# Fitting two helices to a bacterial DUF5615 domain

The surface this binder covers is a patchwork of helices, short strands and loops on a bacterial DUF5615 domain-containing protein. It mixes hydrophobic side chains with polar and charged ones.

Target sequence: MLRIYLDANTSEALADALRREGFEVVRAQEVGLQDAEDITHLSWSSEHGYVLFTFDAKTMPKAIDEWQAMGNEHSGVIICEQMLKDAVSVIVRRLKNMAKVHTNKTLKNVTLHLGVVWDKPIQEGEGNG

The starting design is an 80-residue minibinder: QQLSEDVIKFFEFFRRQMQRVARMADSGESSEEEQEAYRQIIEYNLLEYEAWFRRKKKKQQQQQQGQQQQQQQQQQQQQQ

Backbone model:
Amino acid sequence: MLRIYLDANTSEALADALRREGFEVVRAQEVGLQDAEDITHLSWSSEHGYVLFTFDAKTMPKAIDEWQAMGNEHSGVIICEQMLKDAVSVIVRRLKNMAKVHTNKTLKNVTLHLGVVWDKPIQEGEGNG
Amino acid sequence: QQLSEDVIKFFEFFRRQMQRVARMADSGESSEEEQEAYRQIIEYNLLEYEAWFRRKKKKQQQQQQGQQQQQQQQQQQQQQ
């Protein structure tokens, strides 16, 4: 089970769906960061041990580069395509599959794209059972 | 066009992140669990890049062939 921080550009429906699946979720809006910049989201999630989930593939990479150039570590970042913003079931499925392989510990300093690779459980693909 | 530039920038970002992860895996200070996670991250990002590249290449071929050949075939098939 992953601890996930959702930036302000995510829906309440996504947060609710993830919580129903057993994820620990904090929304930016719930901690007063609804208007914060990318680097502030990265700072908060890193300080509190949450992997940061974002649709912001254009500007979050720069914030990550700047954060790392300052010598800082982060607690993980998951970047998802904006076109999936309304496909809550797809996002949840991919995160569940990722959580079978990764923990908050193994995601430290890691940036992953929540792409088609995560549509299937990796162990089932190897199991060939 | 703008989507193509964004995809290129995104790929270059992940290439830099993979290089950073590879340095962390080689440092000798990472635990065995962290080293395995880093290798998996590199593999998963490479697989995502390969899927993106194949999709981009296929879309480009279909757009070029479909626009020219189907127009010519439609003109010949108007007999039916």

All structures and outcomes here come from a structural model, so they are plausible predictions that no experiment has checked. Each candidate is made from the current lead and compared with it. Mutations are always in the binder, and the residues they contact belong to the target.

## The inner faces of both helices

Q: What does Phe10Leu + Asn45Gln do to the starting design, which the model cannot place reliably enough to assign contacts?

A: The candidate is predicted to bind better and becomes the current lead. Leu10, on the first helix, grazes the target's Ala57 and Pro61, while Gln45, on the second, brushes Thr111, Leu112 and His113. Such light contacts leave the gain unexplained.

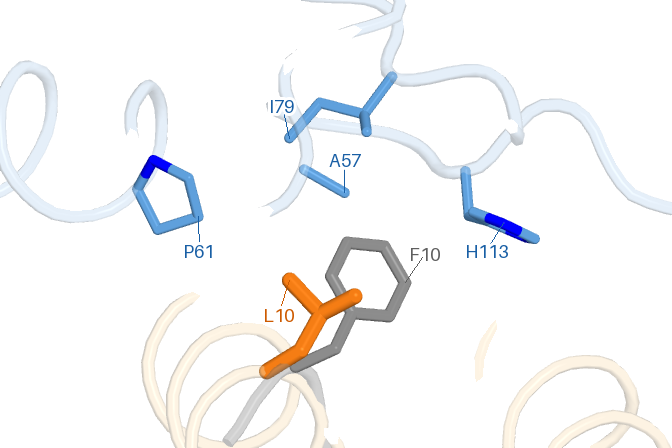
Phe10Leu beside target Ala57, Pro61, Ile79 and His113, with the old side chain gray, the new one orange and target residues blue. Here and below, any dashes link polar atoms that lie close in one sampled model; a bond that most other predictions lack is treated as absent in the text.

Q: Tyr44 rests on the target's Trp118 and Ile122, Ala51 grazes Val116, and Lys59 has no lasting partner. How does Tyr44Leu + Ala51Leu + Lys59Arg fare?

A: It is expected to enhance affinity and is carried forward. Leu44 keeps both contacts and adds Val117, whereas Leu51 and Arg59 make no stable contact. Leucine may fit this hydrophobic patch more snugly, though its contribution is not isolated.

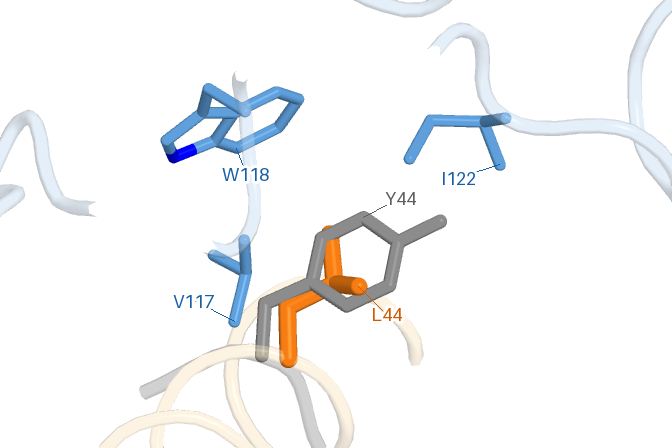
Tyr44Leu against target Val117, Trp118 and Ile122.

## Around the target's His113

Q: Gln17 hydrogen-bonds to the target's Gln68 and lies against Thr111. Glu48 hydrogen-bonds to His113 and also contacts Gly115 and Val117. What follows from Gln17Tyr + Glu48Lys?

A: Predicted binding is far worse, so the lead stays. The model can no longer settle on a pose. Reversing the charge at 48 and adding a bulky ring at 17 could each disrupt a hydrogen bond.

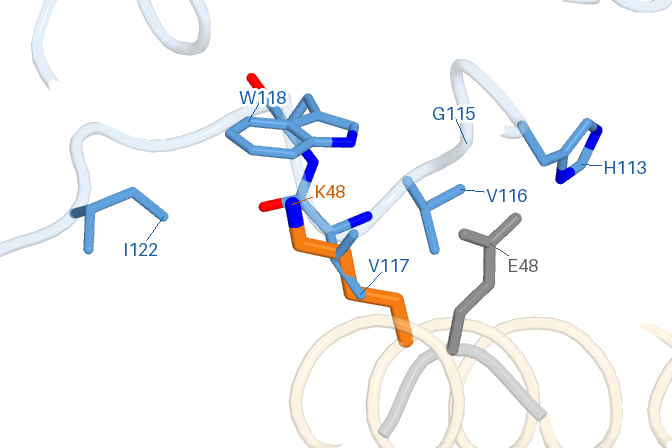
Glu48Lys laid onto the earlier pose, near target His113, Gly115, Val116 and Val117.

Q: What about Ile41Met + Glu48Asp, which replaces a residue lying on the target's His102 and Val110 and shortens that same acid?

A: This pair is superior by the score and takes the lead. Met41 adds a contact with Thr106. Asp48 keeps the His113 bond and gains hydrogen bonds to the backbone of Gly115, Val116 and Val117. The shorter acid probably sits at the right distance to accept bonds from backbone NH groups. Binder Leu51 also settles on Val116, and binder Trp52 on His113.

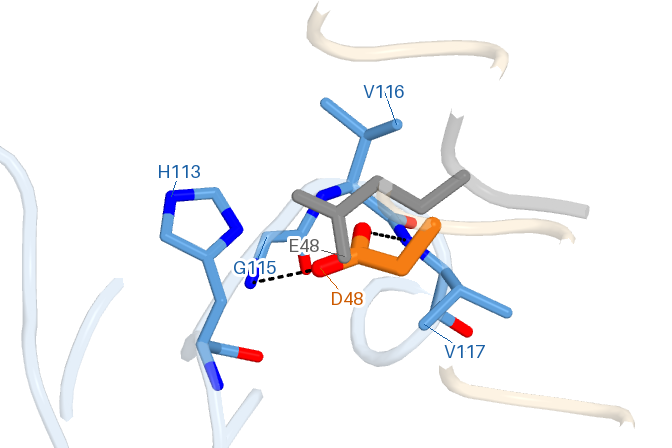
Glu48Asp beside target His113, Gly115, Val116 and Val117.

Q: Phe14 lies across the target's Ile79, Leu112 and His113, while Ser30 and Glu32 have no regular partners. What is the effect of Phe14His + Ser30Ala + Glu32Lys?

A: The combination is predicted to be beneficial and becomes the lead. His14 retains Ile79 and His113 but lets go of Leu112, binder Asp48 loses its hydrogen bond to His113, and Ala30 and Lys32 remain unengaged. The contacts do not account for the improvement.

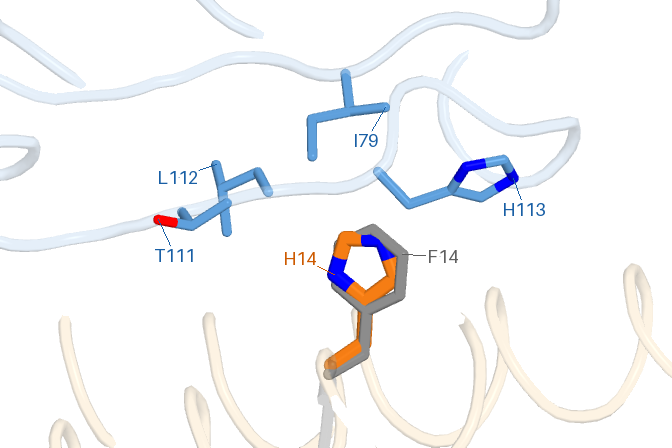
Phe14His among target Ile79, Thr111, Leu112 and His113.

## Along the target's Gln68, Thr106 and Val117

Q: Gln17 still bonds to the target's Gln68, and Leu47 leans on Val117. How does Gln17Arg + Leu47Val compare?

A: It is far inferior by the score and is dropped. No reliable pose emerges. Arginine, like tyrosine, may be too large to reproduce glutamine's bond, or the shorter valine may fall short of Val117.

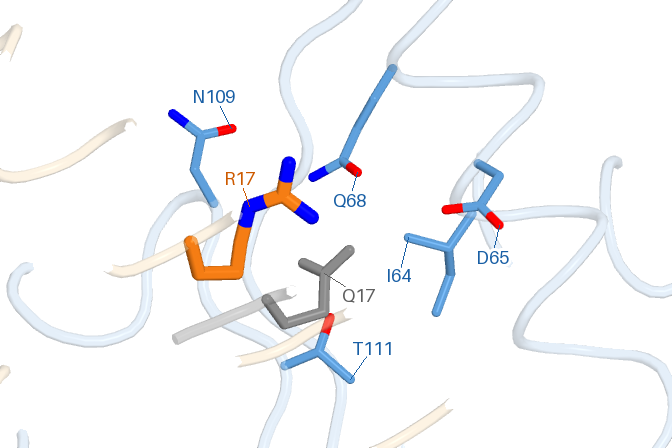
Gln17Arg laid onto the earlier pose, near target Asp65, Gln68 and Thr111.

Q: Arg16 forms a salt bridge with the target's Asp65, Arg20 rests on Gln68, and Tyr38 skims Thr106. What happens with Arg16Lys + Arg20Phe + Tyr38His?

A: The candidate is predicted to bind much worse and is set aside. Its placement becomes uncertain. Lysine keeps the charge but lacks arginine's reach and forked tip, and phenylalanine may suit this polar edge poorly.

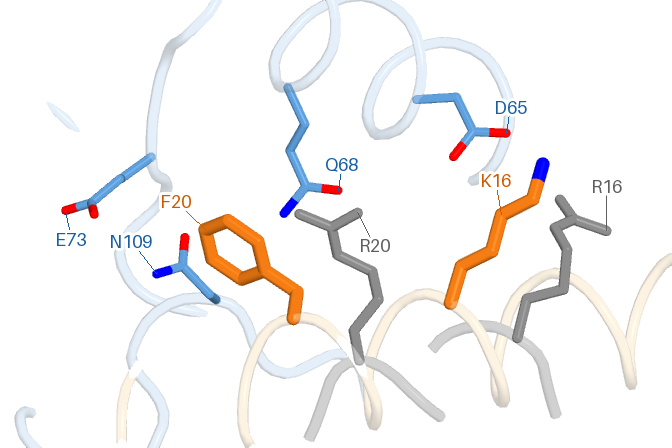
Arg20Phe and Arg16Lys near target Asp65, Gln68, Glu73 and Asn109.

Q: Ala37 has no steady partner, and Arg59 by now touches the target's Met83. What does Ala37Thr + Arg59Asp bring?

A: The model expects enhanced affinity, making this the current lead. Thr37 reaches Thr106, while Asp59 gives up Met83. The slightly larger threonine may fill a gap at the rim, although the charge reversal could also contribute.

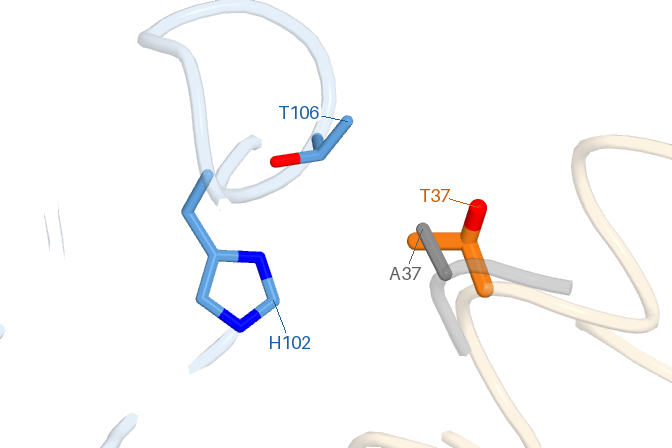
Ala37Thr near target His102 and Thr106.

Q: Leu47 contacts the target's Val117, and Asp48 grips the backbone from Gly115 to Val117. How does Leu47Phe + Asp48Phe do?

A: The pair is predicted to be strongly deleterious, and the lead stands. The binder loses its defined pose. A phenyl ring cannot replace aspartate's hydrogen bonds, and two new rings may crowd the site.

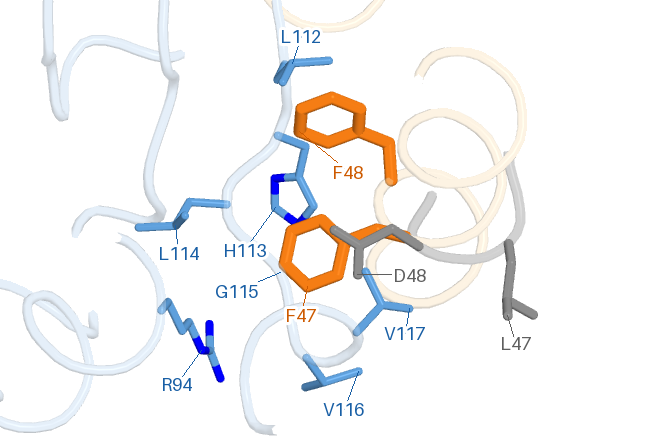
Asp48Phe and Leu47Phe laid onto the earlier pose, near target His113, Gly115, Val116 and Val117.

## The charged rim and the patch at Pro61

Q: Asp6 makes a salt bridge with the target's Lys58, Glu12 has no stable contact, and Tyr38 skims Thr106. What comes of Asp6Arg + Glu12Gln + Tyr38Lys?

A: Expected affinity falls sharply, so none is kept. Arg6 puts a positive charge near Lys58, probably turning attraction into repulsion. Gln12 stays free and Lys38 still skims Thr106. Binder Thr37 loses Thr106, and binder Met41 trades Val110 and Leu112 for Val101. A new bond from binder Tyr49 to the Thr111 backbone apparently cannot compensate.

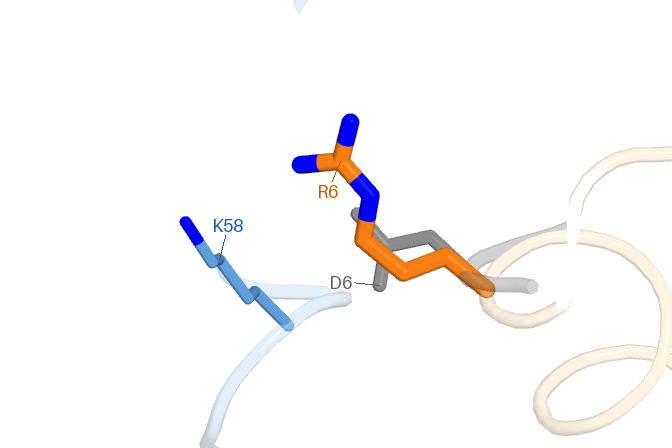
Asp6Arg beside target Lys58.

Q: Lys56 forms another salt bridge, with the target's Glu81. What does Asp6Arg + Lys56Ser do?

A: It is predicted to bind worse and is discarded. Arg6 lies against Lys58 without a salt bridge, Ser56 has no steady partner, and binder Trp52 loses its hydrogen bond to Glu81. Losing both charge pairs is the likely cost.

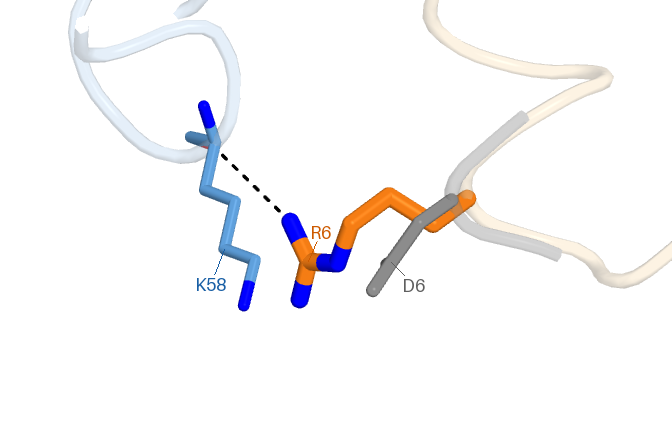
Asp6Arg with target Lys58.

Q: Phe13 nestles among the target's Pro61, Ile64, Asp65 and Thr111, and Val21 sits on Val110. How does Phe13Tyr + Val21Phe turn out?

A: By the score it is far inferior, leaving the lead unchanged. The model finds no dependable pose. There may be no room for tyrosine's hydroxyl at 13, or for a ring at 21.

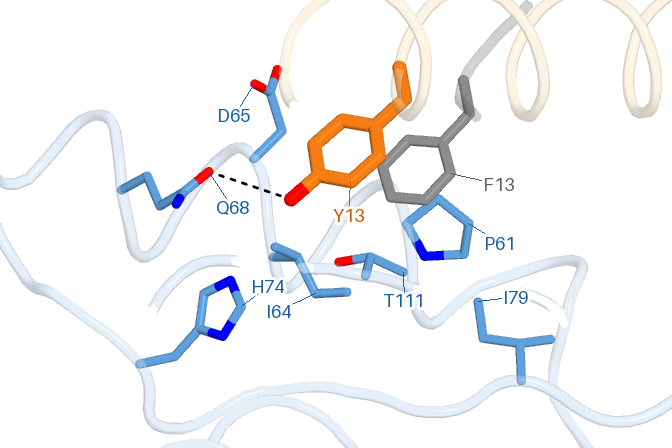
Phe13Tyr among target Pro61, Ile64, Asp65 and Thr111.

Q: With Tyr38 skimming the target's Thr106 and Lys56 paired with Glu81, what does Tyr38Phe + Lys56Ser change?

A: It is expected to reduce affinity and is not retained. Phe38 makes the same faint contact, while Ser56 again lacks the salt bridge. Both candidates with this serine score worse, which suggests the lysine is useful.

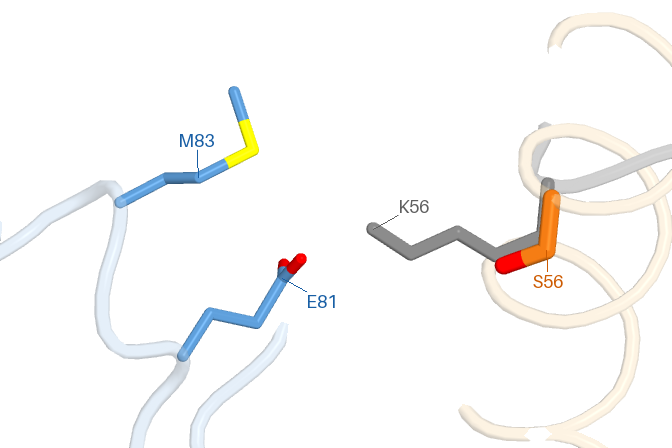
Lys56Ser near target Glu81 and Met83.

## The central side chains and the tail

Q: Phe13 occupies the target's Pro61 patch, His14 contacts Ile79 and His113, and Tyr49 also rests on His113. What about Phe13Leu + His14Tyr + Tyr49Pro?

A: Binding is predicted to be far worse, and the lead remains. No trustworthy pose survives. Proline tends to break a helix, which could overshadow whatever the other mutations do.

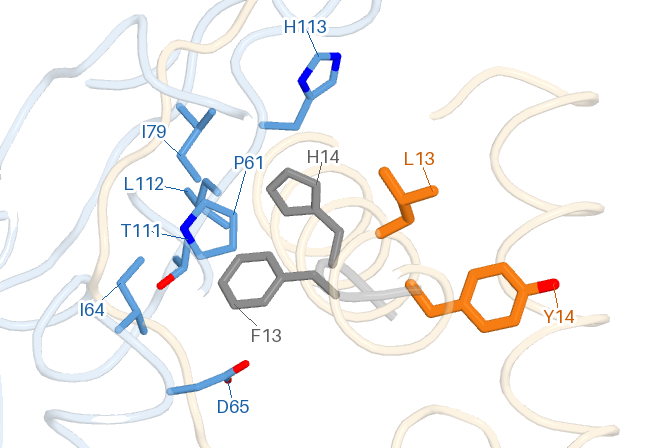
Phe13Leu and His14Tyr laid onto the earlier pose, near target Pro61, Ile64, Ile79 and His113.

Q: Met41 now lies on the target's His102, Val110 and Leu112, and His14 on Ile79 and His113. How does His14Ile + Met41Phe perform?

A: The prediction is strongly deleterious, so it goes no further. Ile14 loses Ile79 and only brushes Thr111 and His113. Phe41 keeps its neighbors and adds Trp118, binder Tyr38 settles on Thr106, and binder Asp48 regains its His113 bond. Poorer packing at 14 may outweigh these gains, or the ring at 41 may be too bulky.

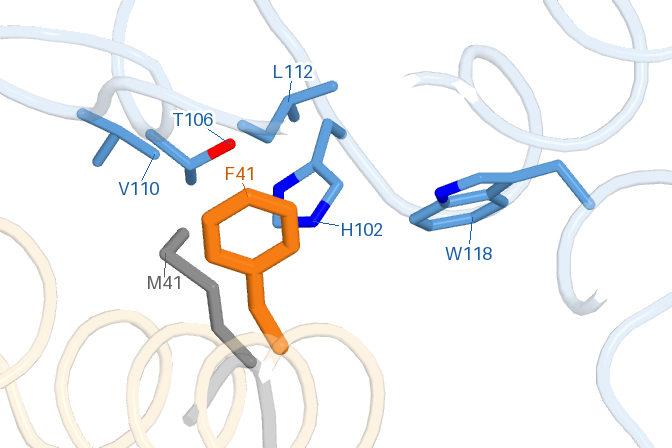
Met41Phe among target His102, Val110, Leu112 and Trp118.

Q: What does Met41Leu + Gln63Ala do, changing that same methionine and a glutamine with no lasting contact?

A: It is predicted to be neutral, and the lead is kept. Leu41 preserves methionine's contacts and adds Trp118, Ala63 stays unengaged, and binder Gln17 gains a hydrogen bond to Thr111. The site seems to accept either aliphatic side chain, and extra contacts need not improve the prediction.

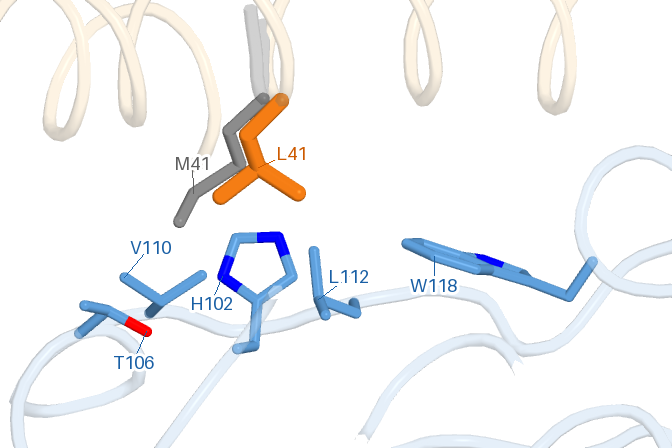
Met41Leu among target His102, Val110, Leu112 and Trp118.

Q: Gln73 and Gln74, in the binder's glutamine-rich tail, make no steady target contact. What is the effect of Gln73Ala + Gln74Glu?

A: Expected affinity is essentially unchanged, and so is the lead. Neither replacement engages the target, probably because both are too distant.

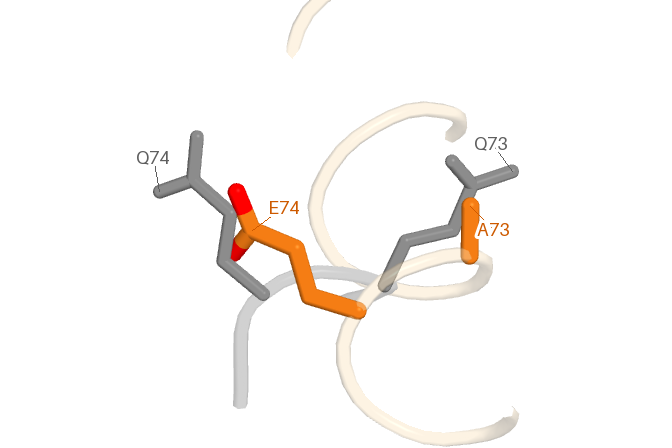
Gln73Ala and Gln74Glu, with the old binder laid onto the new pose and no target residue close enough to draw.

Q: Phe13 sits against the target's Pro61 and Ile64, and Val21 against Val110. How does Phe13Val + Val21Trp fare?

A: It is predicted to bind far worse and is passed over. The pose is again unresolved. Valine may underfill one site while tryptophan overfills the other.

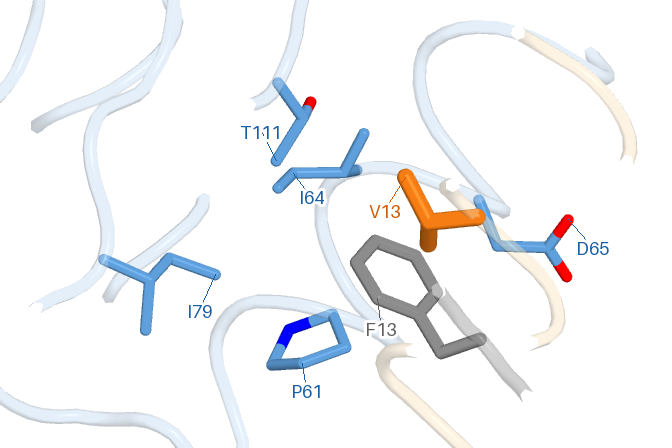
Phe13Val near target Pro61, Ile64, Asp65 and Thr111.

Q: And Phe13Ala + Leu44Ser, which changes the same phenylalanine and the leucine on the target's Val117, Trp118 and Ile122?

A: A large drop in affinity is expected, so the lead holds. The model cannot place the binder with confidence, plausibly because each helix loses a hydrophobic anchor.

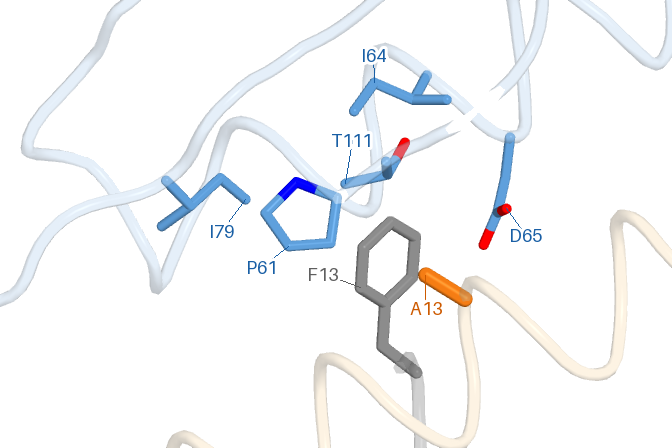
Phe13Ala near target Pro61, Ile64, Asp65 and Thr111.

## The whole interface

The best design is the lead established by Ala37Thr + Arg59Asp: QQLSEDVIKLFEFHRRQMQRVARMADSGEASKEEQETYRQMIELQLLDYELWFRRKKKDQQQQQQGQQQQQQQQQQQQQQ

It is predicted to bind far better than the start, with a confidently modelled interface. Relative to the start, it carries Phe10Leu + Phe14His + Ser30Ala + Glu32Lys + Ala37Thr + Ile41Met + Tyr44Leu + Asn45Gln + Glu48Asp + Ala51Leu + Lys59Asp.

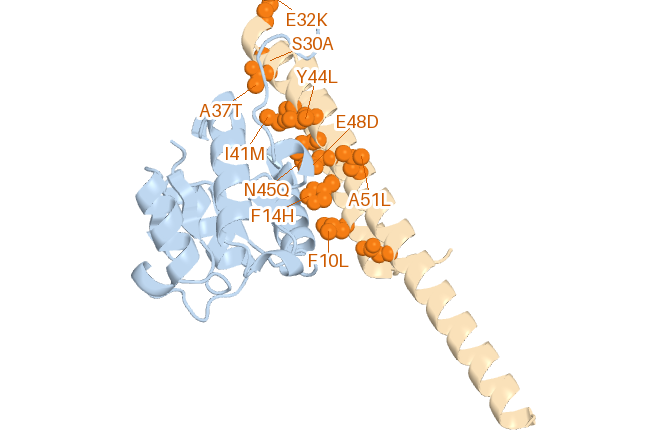
The final complex, with the target pale blue, the binder pale orange and side chains that differ from the start as orange spheres.

Because mutations come in groups, the role of any one position is an inference. On the binder's first helix, the predictions favor Phe13 against the target's Pro61 and Ile64, a compact ring such as His14 by Ile79 and His113, Gln17 bonding to Gln68, and a small hydrophobic Val21 on Val110. Every candidate that replaces Phe13 loses its pose.

On the second helix, they favor methionine or leucine at 41, leucines at 44 and 47 around the target's Val117, and Thr37 against Thr106. Binder Gln45 bonds to the His113 backbone, and a short acid at 48 meets the backbone of Gly115 to Val117. At the rim, they favor complementary charges: binder Asp6, Arg16 and Lys56 facing target Lys58, Asp65 and Glu81.

The predictions argue against a positive charge at 6, a base or ring at 48, bulky side chains at 17 and 21, shrinking the hydrophobic anchors, and proline within a helix.